Designing an antibody Fv against cyanobacterial Fe2+ transport system protein A

The chemical problem at this site on Fe2+ transport system protein A, from Cyanobacteriota, is that greasy and charged groups sit side by side. A binder has to cover a hydrophobic patch between helices and a phenylalanine and proline in a loop, while accommodating nearby carboxylates, arginines and backbone groups. Nothing here has been made or assayed, so all structures and binding effects are predictions.

Target sequence: MFNKRFSVCSSSLNLLKTGEQGVVTRFRSSDETITKKLTAMGMTPGMKITLEQRFPSYIVKSGNMRLAFDELIARSIFVRITDG

Starting Fv: VH: QVQLVESGGGVVRPGRSLRLSCAASGFTFSSHYMNWVRQAPGKGLEWVAYITTGGYRTYYRDSVKGRFTISRDDSKNTLYLQMNSLRTEDTAVYYCARDGFFSISGNPGAHGMDVWGLGTTVTVSS VL: DIVMTQSPLSLSVTPGEPASISCRSSQSLVNSAGDNYLDWYLQKPGHSPQLLIYLASNRYSGVPDRFSGSGSGTEYTLKISRVEAEDVGVYYCMQSRQRTLTFGQGTKLEIK

Predicted structure:
Amino acid sequence: MFNKRFSVCSSSLNLLKTGEQGVVTRFRSSDETITKKLTAMGMTPGMKITLEQRFPSYIVKSGNMRLAFDELIARSIFVRITDG
Amino acid sequence: QVQLVESGGGVVRPGRSLRLSCAASGFTFSSHYMNWVRQAPGKGLEWVAYITTGGYRTYYRDSVKGRFTISRDDSKNTLYLQMNSLRTEDTAVYYCARDGFFSISGNPGAHGMDVWGLGTTVTVSS
Amino acid sequence: DIVMTQSPLSLSVTPGEPASISCRSSQSLVNSAGDNYLDWYLQKPGHSPQLLIYLASNRYSGVPDRFSGSGSGTEYTLKISRVEAEDVGVYYCMQSRQRTLTFGQGTKLEIK
């Protein structure tokens, strides 16, 4: 399930600070419904994202795509922080 | 039918405690941030507290921090407000309110409180 | 806390005439993407509040199109193009830009 590369220095999205960038490594595998929603909205592992907002919702940007999440969804997305 | 029903209000003396409940039905309660908003007699609306999905974060107006605790039980579709060390200025009708933001969106996820209960009255008097 | 100041605090309007309510915030309500975290509510006499406008300009489902919201930054306006008897009540703006949410003090709308 968790490949060796994705198990190193990954954090759930809700732990990023505003302005931080990362690469999506995986979704929380125990909730297939959340995974299907994220995929349908265009979020996939390997995607580069920037966290633009934490409140009142989590907002991420990737290229031209912008997605907003509630707290529960943000905890289901794992990222490797890449800047800084 | 989407509904919020508050209960647990009453008349108490300063320094005492009350626990408010808000029973939700007709929607997926666990998918919504939830609020308590109060209104003192003849006064305007005053936000009290806010809890996120999963219950992972809570926010309070400064005047109630340390005294009030918001919580949720998603298995019972119920929101709570534990009010300790009550003061006369806490006298109000307390509303339960659902935010309108839902799940994943291309929108900024900002919330309007789109469903409100009828309120429960809390009177704190010596 | 962000202070929300409404003007006027009371408004008396002839049926069929327009009405305009202003809301000013002590800090900007705009995020980095240009979204304005300002909502408008109506509380009719004897009722719970109801959402009218979210994100400054979006009408909530079922709200008549005579209601419109505009503004950005620190200044926002709710307009009613033709006031009807059912529009009486107290109008509130509210900001959700910060962790502590705050309402304006309310604007009472009455029919002449």

H: and L: mark the binder's heavy and light chains, each numbered sequentially, and unprefixed residues belong to the target. Each candidate is compared with the parent sequence, meaning the best design so far.

1. H:R57Y, H:S105R and L:N31L together are predicted to be neutral, so the parent sequence stays. In CDR-H2, H:Y57 still rests against E71, giving up a salt bridge to it but also removing a positive charge near R54 and R75, effects that may offset each other. H:R105 loses the backbone hydrogen bond to A68, and L:L31 trades a hydrogen bond to Q53 for packing.

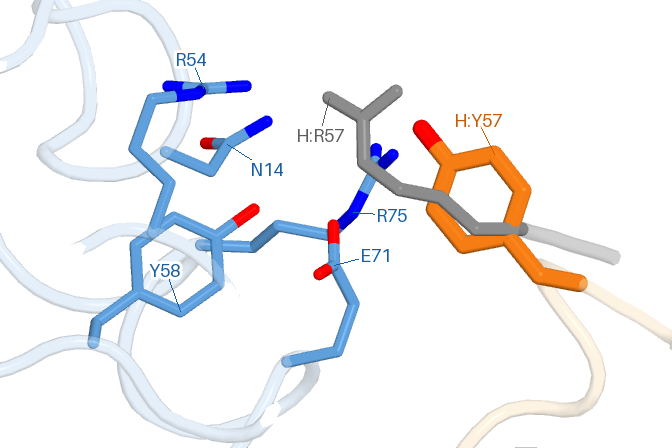
H:R57Y near R54, E71 and R75, with the old side chain gray, the new one orange and target residues blue. These views use one predicted model apiece and draw its polar contacts as dashes; some don't hold up in repeat predictions, and the text doesn't count them.

2. The candidate with H:T53S, H:S103G, H:G106D and L:D35L ranks far lower and cannot be placed reliably on the target. In the parent sequence, H:T53 lies against D70 and hydrogen-bonds to the L72 backbone, while L:D35 pairs with R66. Leucine cannot form that salt bridge, which is one possible cause.

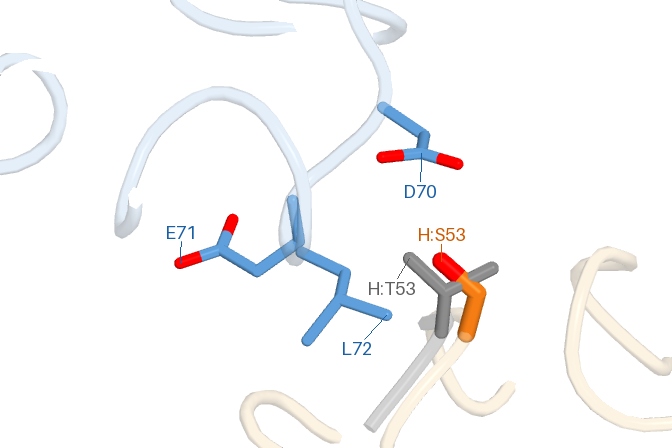
H:T53S overlaid on the parent pose, beside D70, E71 and L72.

3. Combining H:Y59M, H:I104W, H:N107W and H:P108M is predicted to be deleterious. In CDR-H3, H:I104 nestles among K37, L38, M41 and I73, whereas tryptophan reaches only K37 and I73, suggesting a poorer fit. H:W107 gains I59 and A68, but H:M59 leaves F55, and the loop's backbone hydrogen bonds to S57 and A68 disappear.

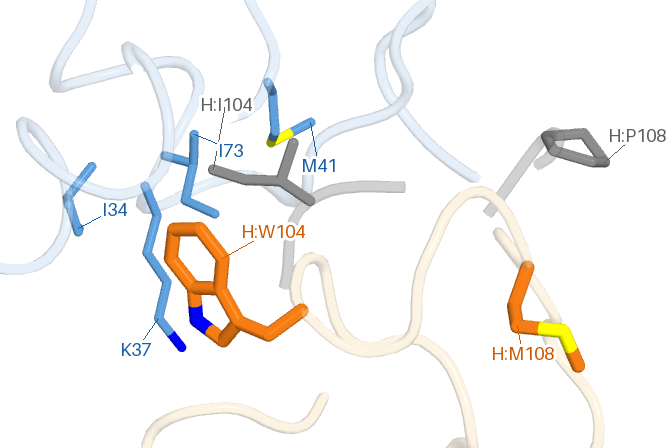
H:I104W and H:P108M with I34, K37, M41 and I73, the old binder overlaid on the new pose.

4. H:S103V, H:S105E, H:A110P and L:D35N rank far lower as a set. The binding geometry is uncertain. Proline might distort CDR-H3, whose backbone meets A68 at H:S105, and a neutral L:N35 cannot keep the ion pair with R66.

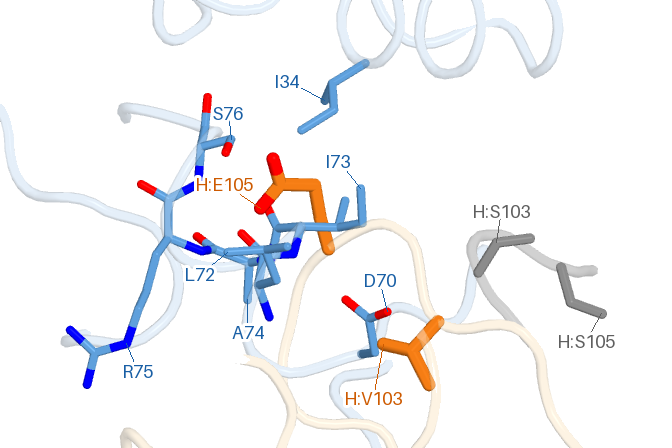
H:S105E and H:S103V overlaid on the parent pose, with I34, D70, L72 and I73.

5. With H:T53Y, L:R99L and L:L101Y, the prediction is strongly deleterious, and no dependable arrangement emerges. The two CDR-L3 positions have little contact to lose, so suspicion falls on putting a large ring where the compact H:T53 meets D70 and L72.

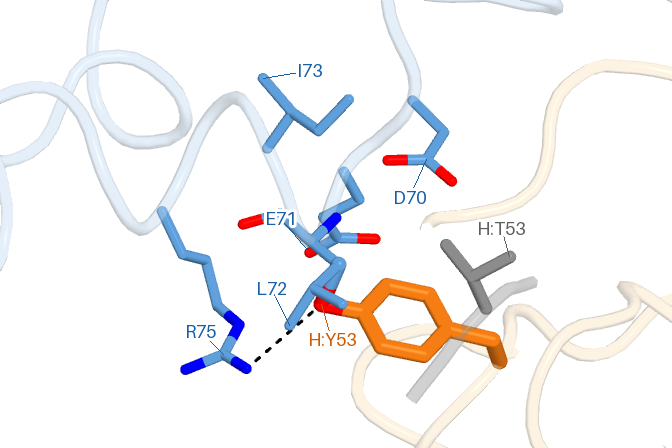
H:T53Y beside D70, E71 and L72.

6. Swapping in H:Y33L, H:G106M, L:R97K and L:L101I ranks far lower and leaves the complex poorly defined. Of the four original residues, only H:Y33 in CDR-H1 makes substantial contact, covering D70 and hydrogen-bonding to the E71 backbone. Leucine has no hydroxyl to offer there.

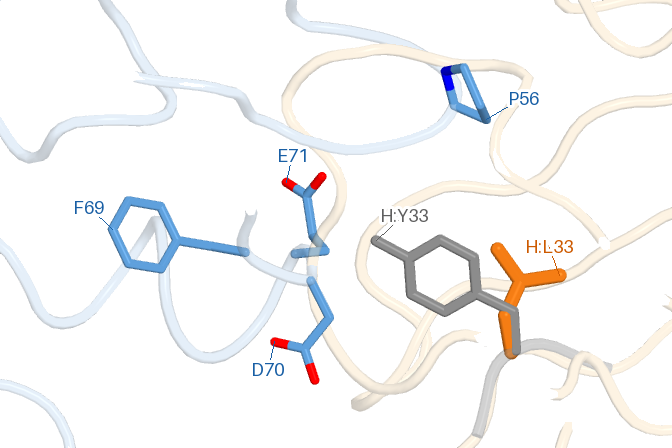
H:Y33L overlaid on the parent pose, near P56, D70 and E71.

7. H:T53A, H:S105W and L:R99F are predicted to be deleterious. Alanine removes the hydroxyl of H:T53, and tryptophan adds bulk where CDR-H3 meets the target strand at A68. Either could matter, but the modelled placement is too doubtful to tell.

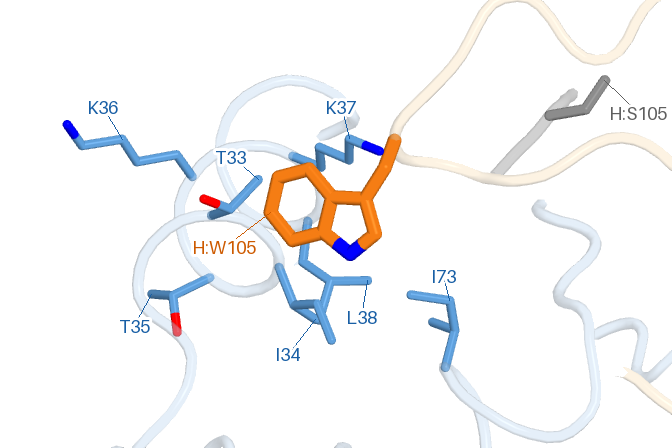
H:S105W overlaid on the parent pose, with I34, K37, L38 and I73.

8. A candidate carrying H:Y56E, H:S105F and L:S32P ranks far lower, with no trustworthy binding mode. The H:Y56 ring lies across E71 and R75 in the parent sequence. Glutamate gives up that flat surface and may be repelled by E71.

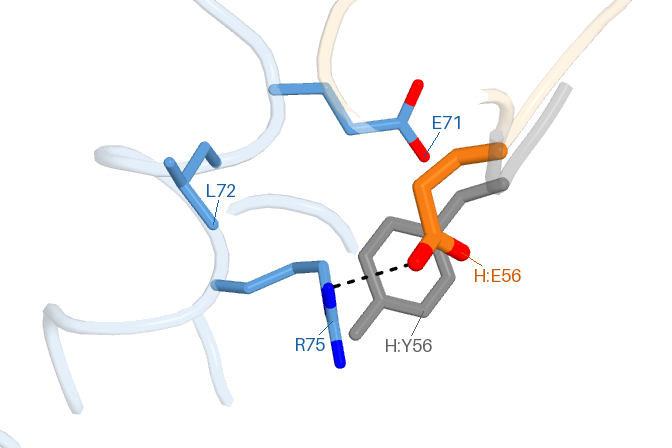
H:Y56E beside E71, L72 and R75.

9. H:T53V, H:Y59F, H:I104D and L:N31R are predicted to be strongly deleterious. The new contacts cannot be read with confidence, but aspartate would put a charge against L38, M41 and I73, where shedding its water should be costly. Valine keeps the shape of H:T53 without its hydroxyl.

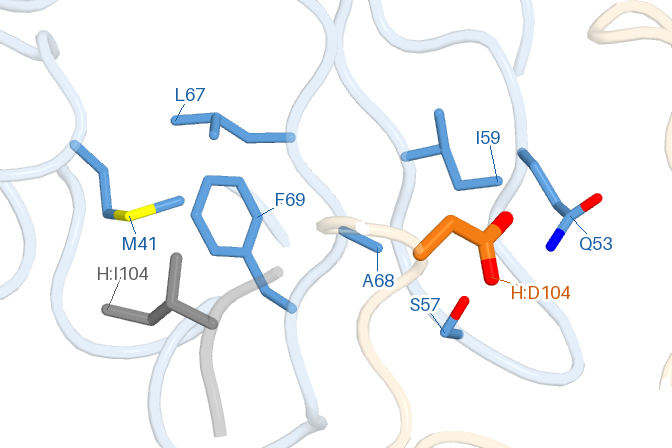
H:I104D overlaid on the parent pose, with M41, L67, A68 and F69.

10. The set H:T53K, L:S32N and L:Y37N ranks far lower, and its orientation on the target is unresolved. L:Y37 in CDR-L1 normally hydrogen-bonds to Q53 and leans on P56, and asparagine is probably too short to do both. Lysine may also fit badly in the space H:T53 occupies.

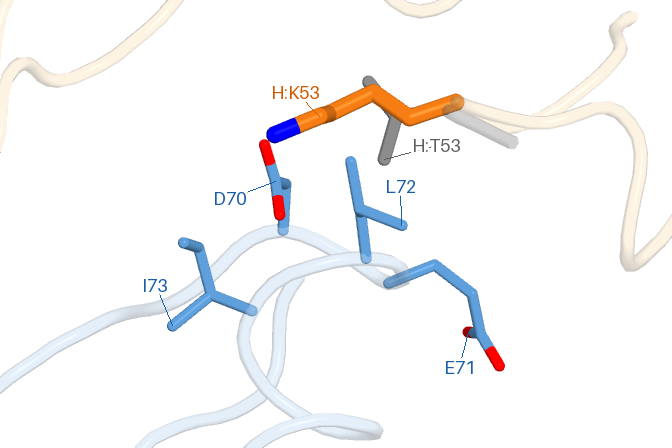
H:T53K overlaid on the parent pose, beside D70, E71, L72 and I73.

11. H:G100K, L:S32N and L:R99E are predicted to be strongly beneficial, and this candidate becomes the parent sequence. L:E99 settles against F55, which arginine only grazes, while L:N32 stays peripheral and H:K100 has no stable target contact. At S57, packing by H:F101 and a hydrogen bond from H:H111 replace the backbone bond from H:P108. CDR-H3 may be seated better, though no single swap can take the credit.

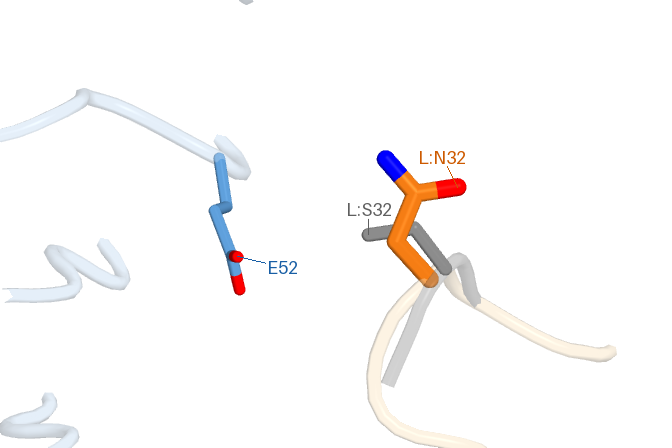
L:S32N near E52.

12. Introducing H:Y33A, L:Y37P and L:R97T gives a candidate that ranks far lower. None of the new residues holds a contact. Removing the two tyrosines costs hydrogen bonds to Q53 and the E71 backbone, plus packing on those residues, P56 and D70, which plausibly explains the drop.

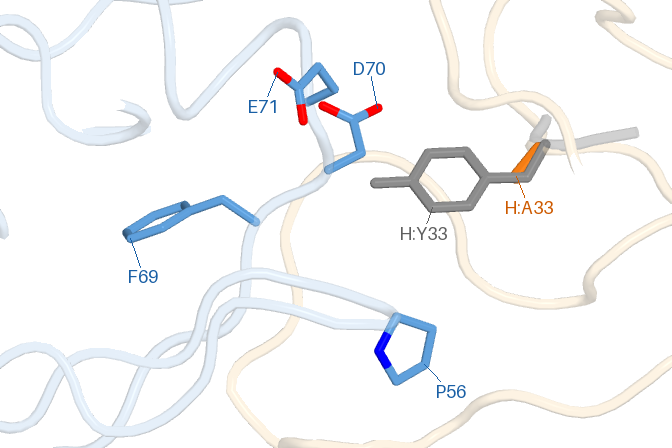
H:Y33A with P56, F69, D70 and E71.

13. For H:Y59V, H:P108M, H:H111I and L:L101D, the predicted effect is strongly deleterious. H:V59 loses F55, L:D101 only brushes it, H:I111 lets go of P56 and S57, and the binder shifts. Shorter or charged replacements at these positions seem unable to cover the target loop.

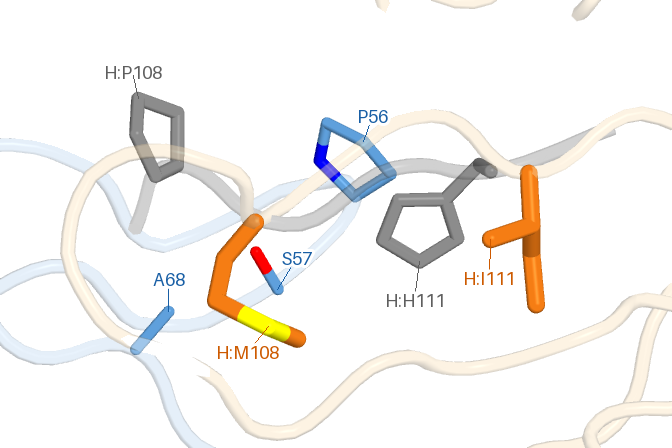
H:P108M and H:H111I with P56, S57 and A68.

14. H:D99N, H:H111F, H:G112S and L:T100P together rank higher, and all four enter the parent sequence. H:F111 gives up histidine's hydrogen bond to S57 and covers F55 and P56, natural partners for an aromatic ring. H:F102 gains S57 and D70, although other contacts lapse, including H:Y59 on F55. The other three swaps have no steady target contact but could affect loop shape.

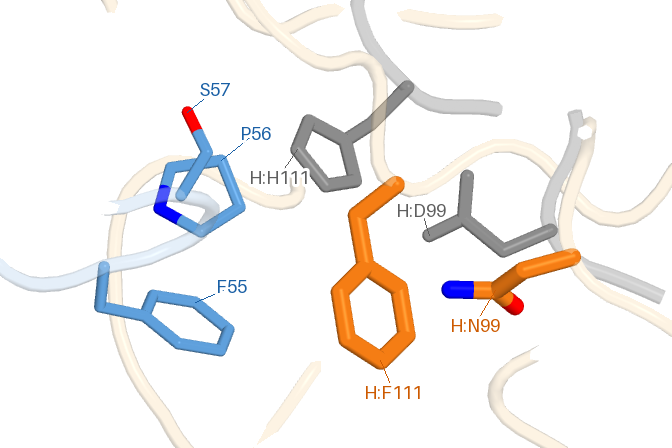
H:H111F and H:D99N with F55, P56 and S57.

15. The light-chain swaps L:A33V, L:S96L and L:Q98E are predicted to be deleterious. Their own contacts, with R66, F55 and P56, are essentially unchanged and do not explain it. The cost may be indirect, since H:F111 slips from F55 toward S57 and H:S103 loses a backbone hydrogen bond to D70.

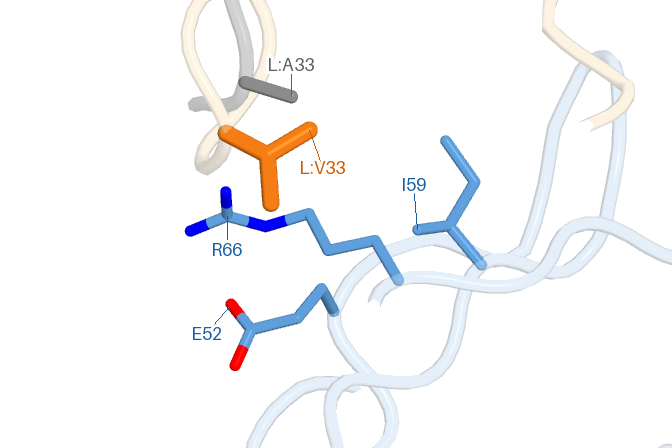
L:A33V near E52, I59 and R66.

16. With H:Y33E, H:Y50A and H:T53F, the candidate ranks far lower. H:E33 only skims E71, perhaps repelled by the acidic D70 and E71, and H:A50 no longer reaches F55. H:F53 touches L72 but lacks threonine's hydrogen bonds to D70 and the L72 backbone.

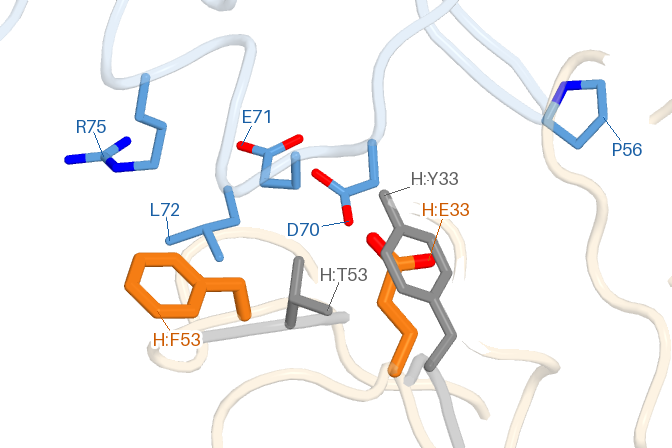
H:T53F and H:Y33E with D70, E71 and L72.

17. H:Y33R, H:Y56Q and L:E99Y are predicted to be deleterious. Despite its charge, H:R33 leaves D70 and E71 and bonds to the P56 backbone, while H:T53 loses its D70 packing and L72 hydrogen bond. H:Q56 keeps R75 but not L72, and L:Y99 still covers F55. Opposite charge apparently does not make up for the tyrosine's fit.

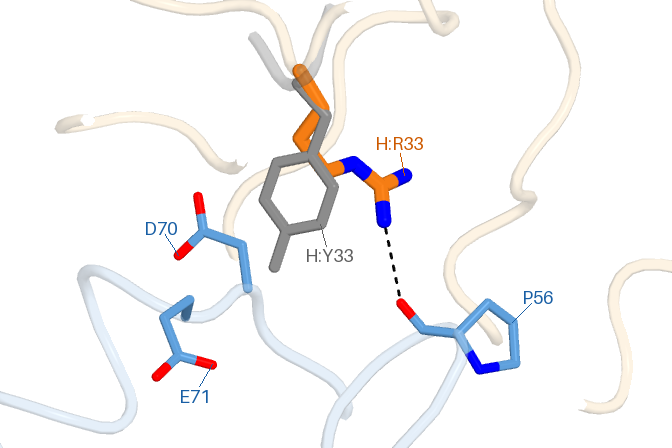
H:Y33R with P56, D70 and E71.

The best design is candidate 14, which ranks far higher than the start. It carries H:G100K, L:S32N and L:R99E from candidate 11, plus H:D99N, H:H111F, H:G112S and L:T100P.

Final Fv: VH: QVQLVESGGGVVRPGRSLRLSCAASGFTFSSHYMNWVRQAPGKGLEWVAYITTGGYRTYYRDSVKGRFTISRDDSKNTLYLQMNSLRTEDTAVYYCARNKFFSISGNPGAFSMDVWGLGTTVTVSS VL: DIVMTQSPLSLSVTPGEPASISCRSSQSLVNNAGDNYLDWYLQKPGHSPQLLIYLASNRYSGVPDRFSGSGSGTEYTLKISRVEAEDVGVYYCMQSRQEPLTFGQGTKLEIK

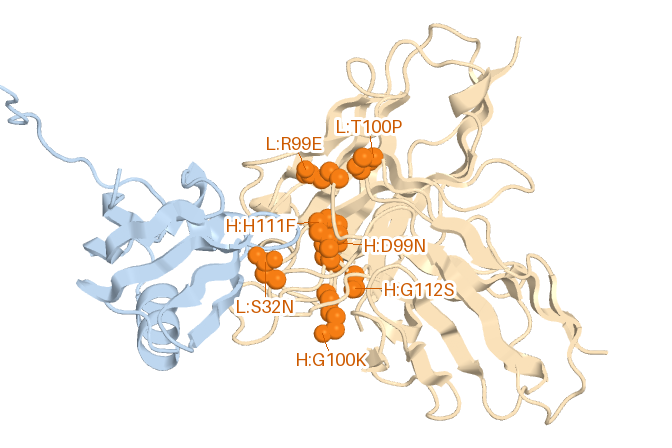
The final complex, with the target pale blue, the binder pale orange and side chains that differ from the start as orange spheres.

So what does this target want? Every candidate combines several swaps, so preferences at single positions are inferences. Around D70, E71 and L72, the predictions favor side chains that both pack and hydrogen-bond, namely H:Y33 and the small H:T53, with H:Y56 covering L72 and R75. The helical patch suits the branched, nonpolar H:I104, flanked by backbone hydrogen bonds from H:S103 to D70 and from H:S105 to A68.

At F55 and P56, the predictions favor broad coverage by the rings of H:Y50, H:F111 and L:Y37, supported by L:L101 and L:E99, while L:N31 and L:Y37 hydrogen-bond to Q53. They argue against replacing H:Y33 or H:T53, shrinking the contact tyrosines, putting a bulky ring at H:I104, or placing acids at H:I104 or L:L101.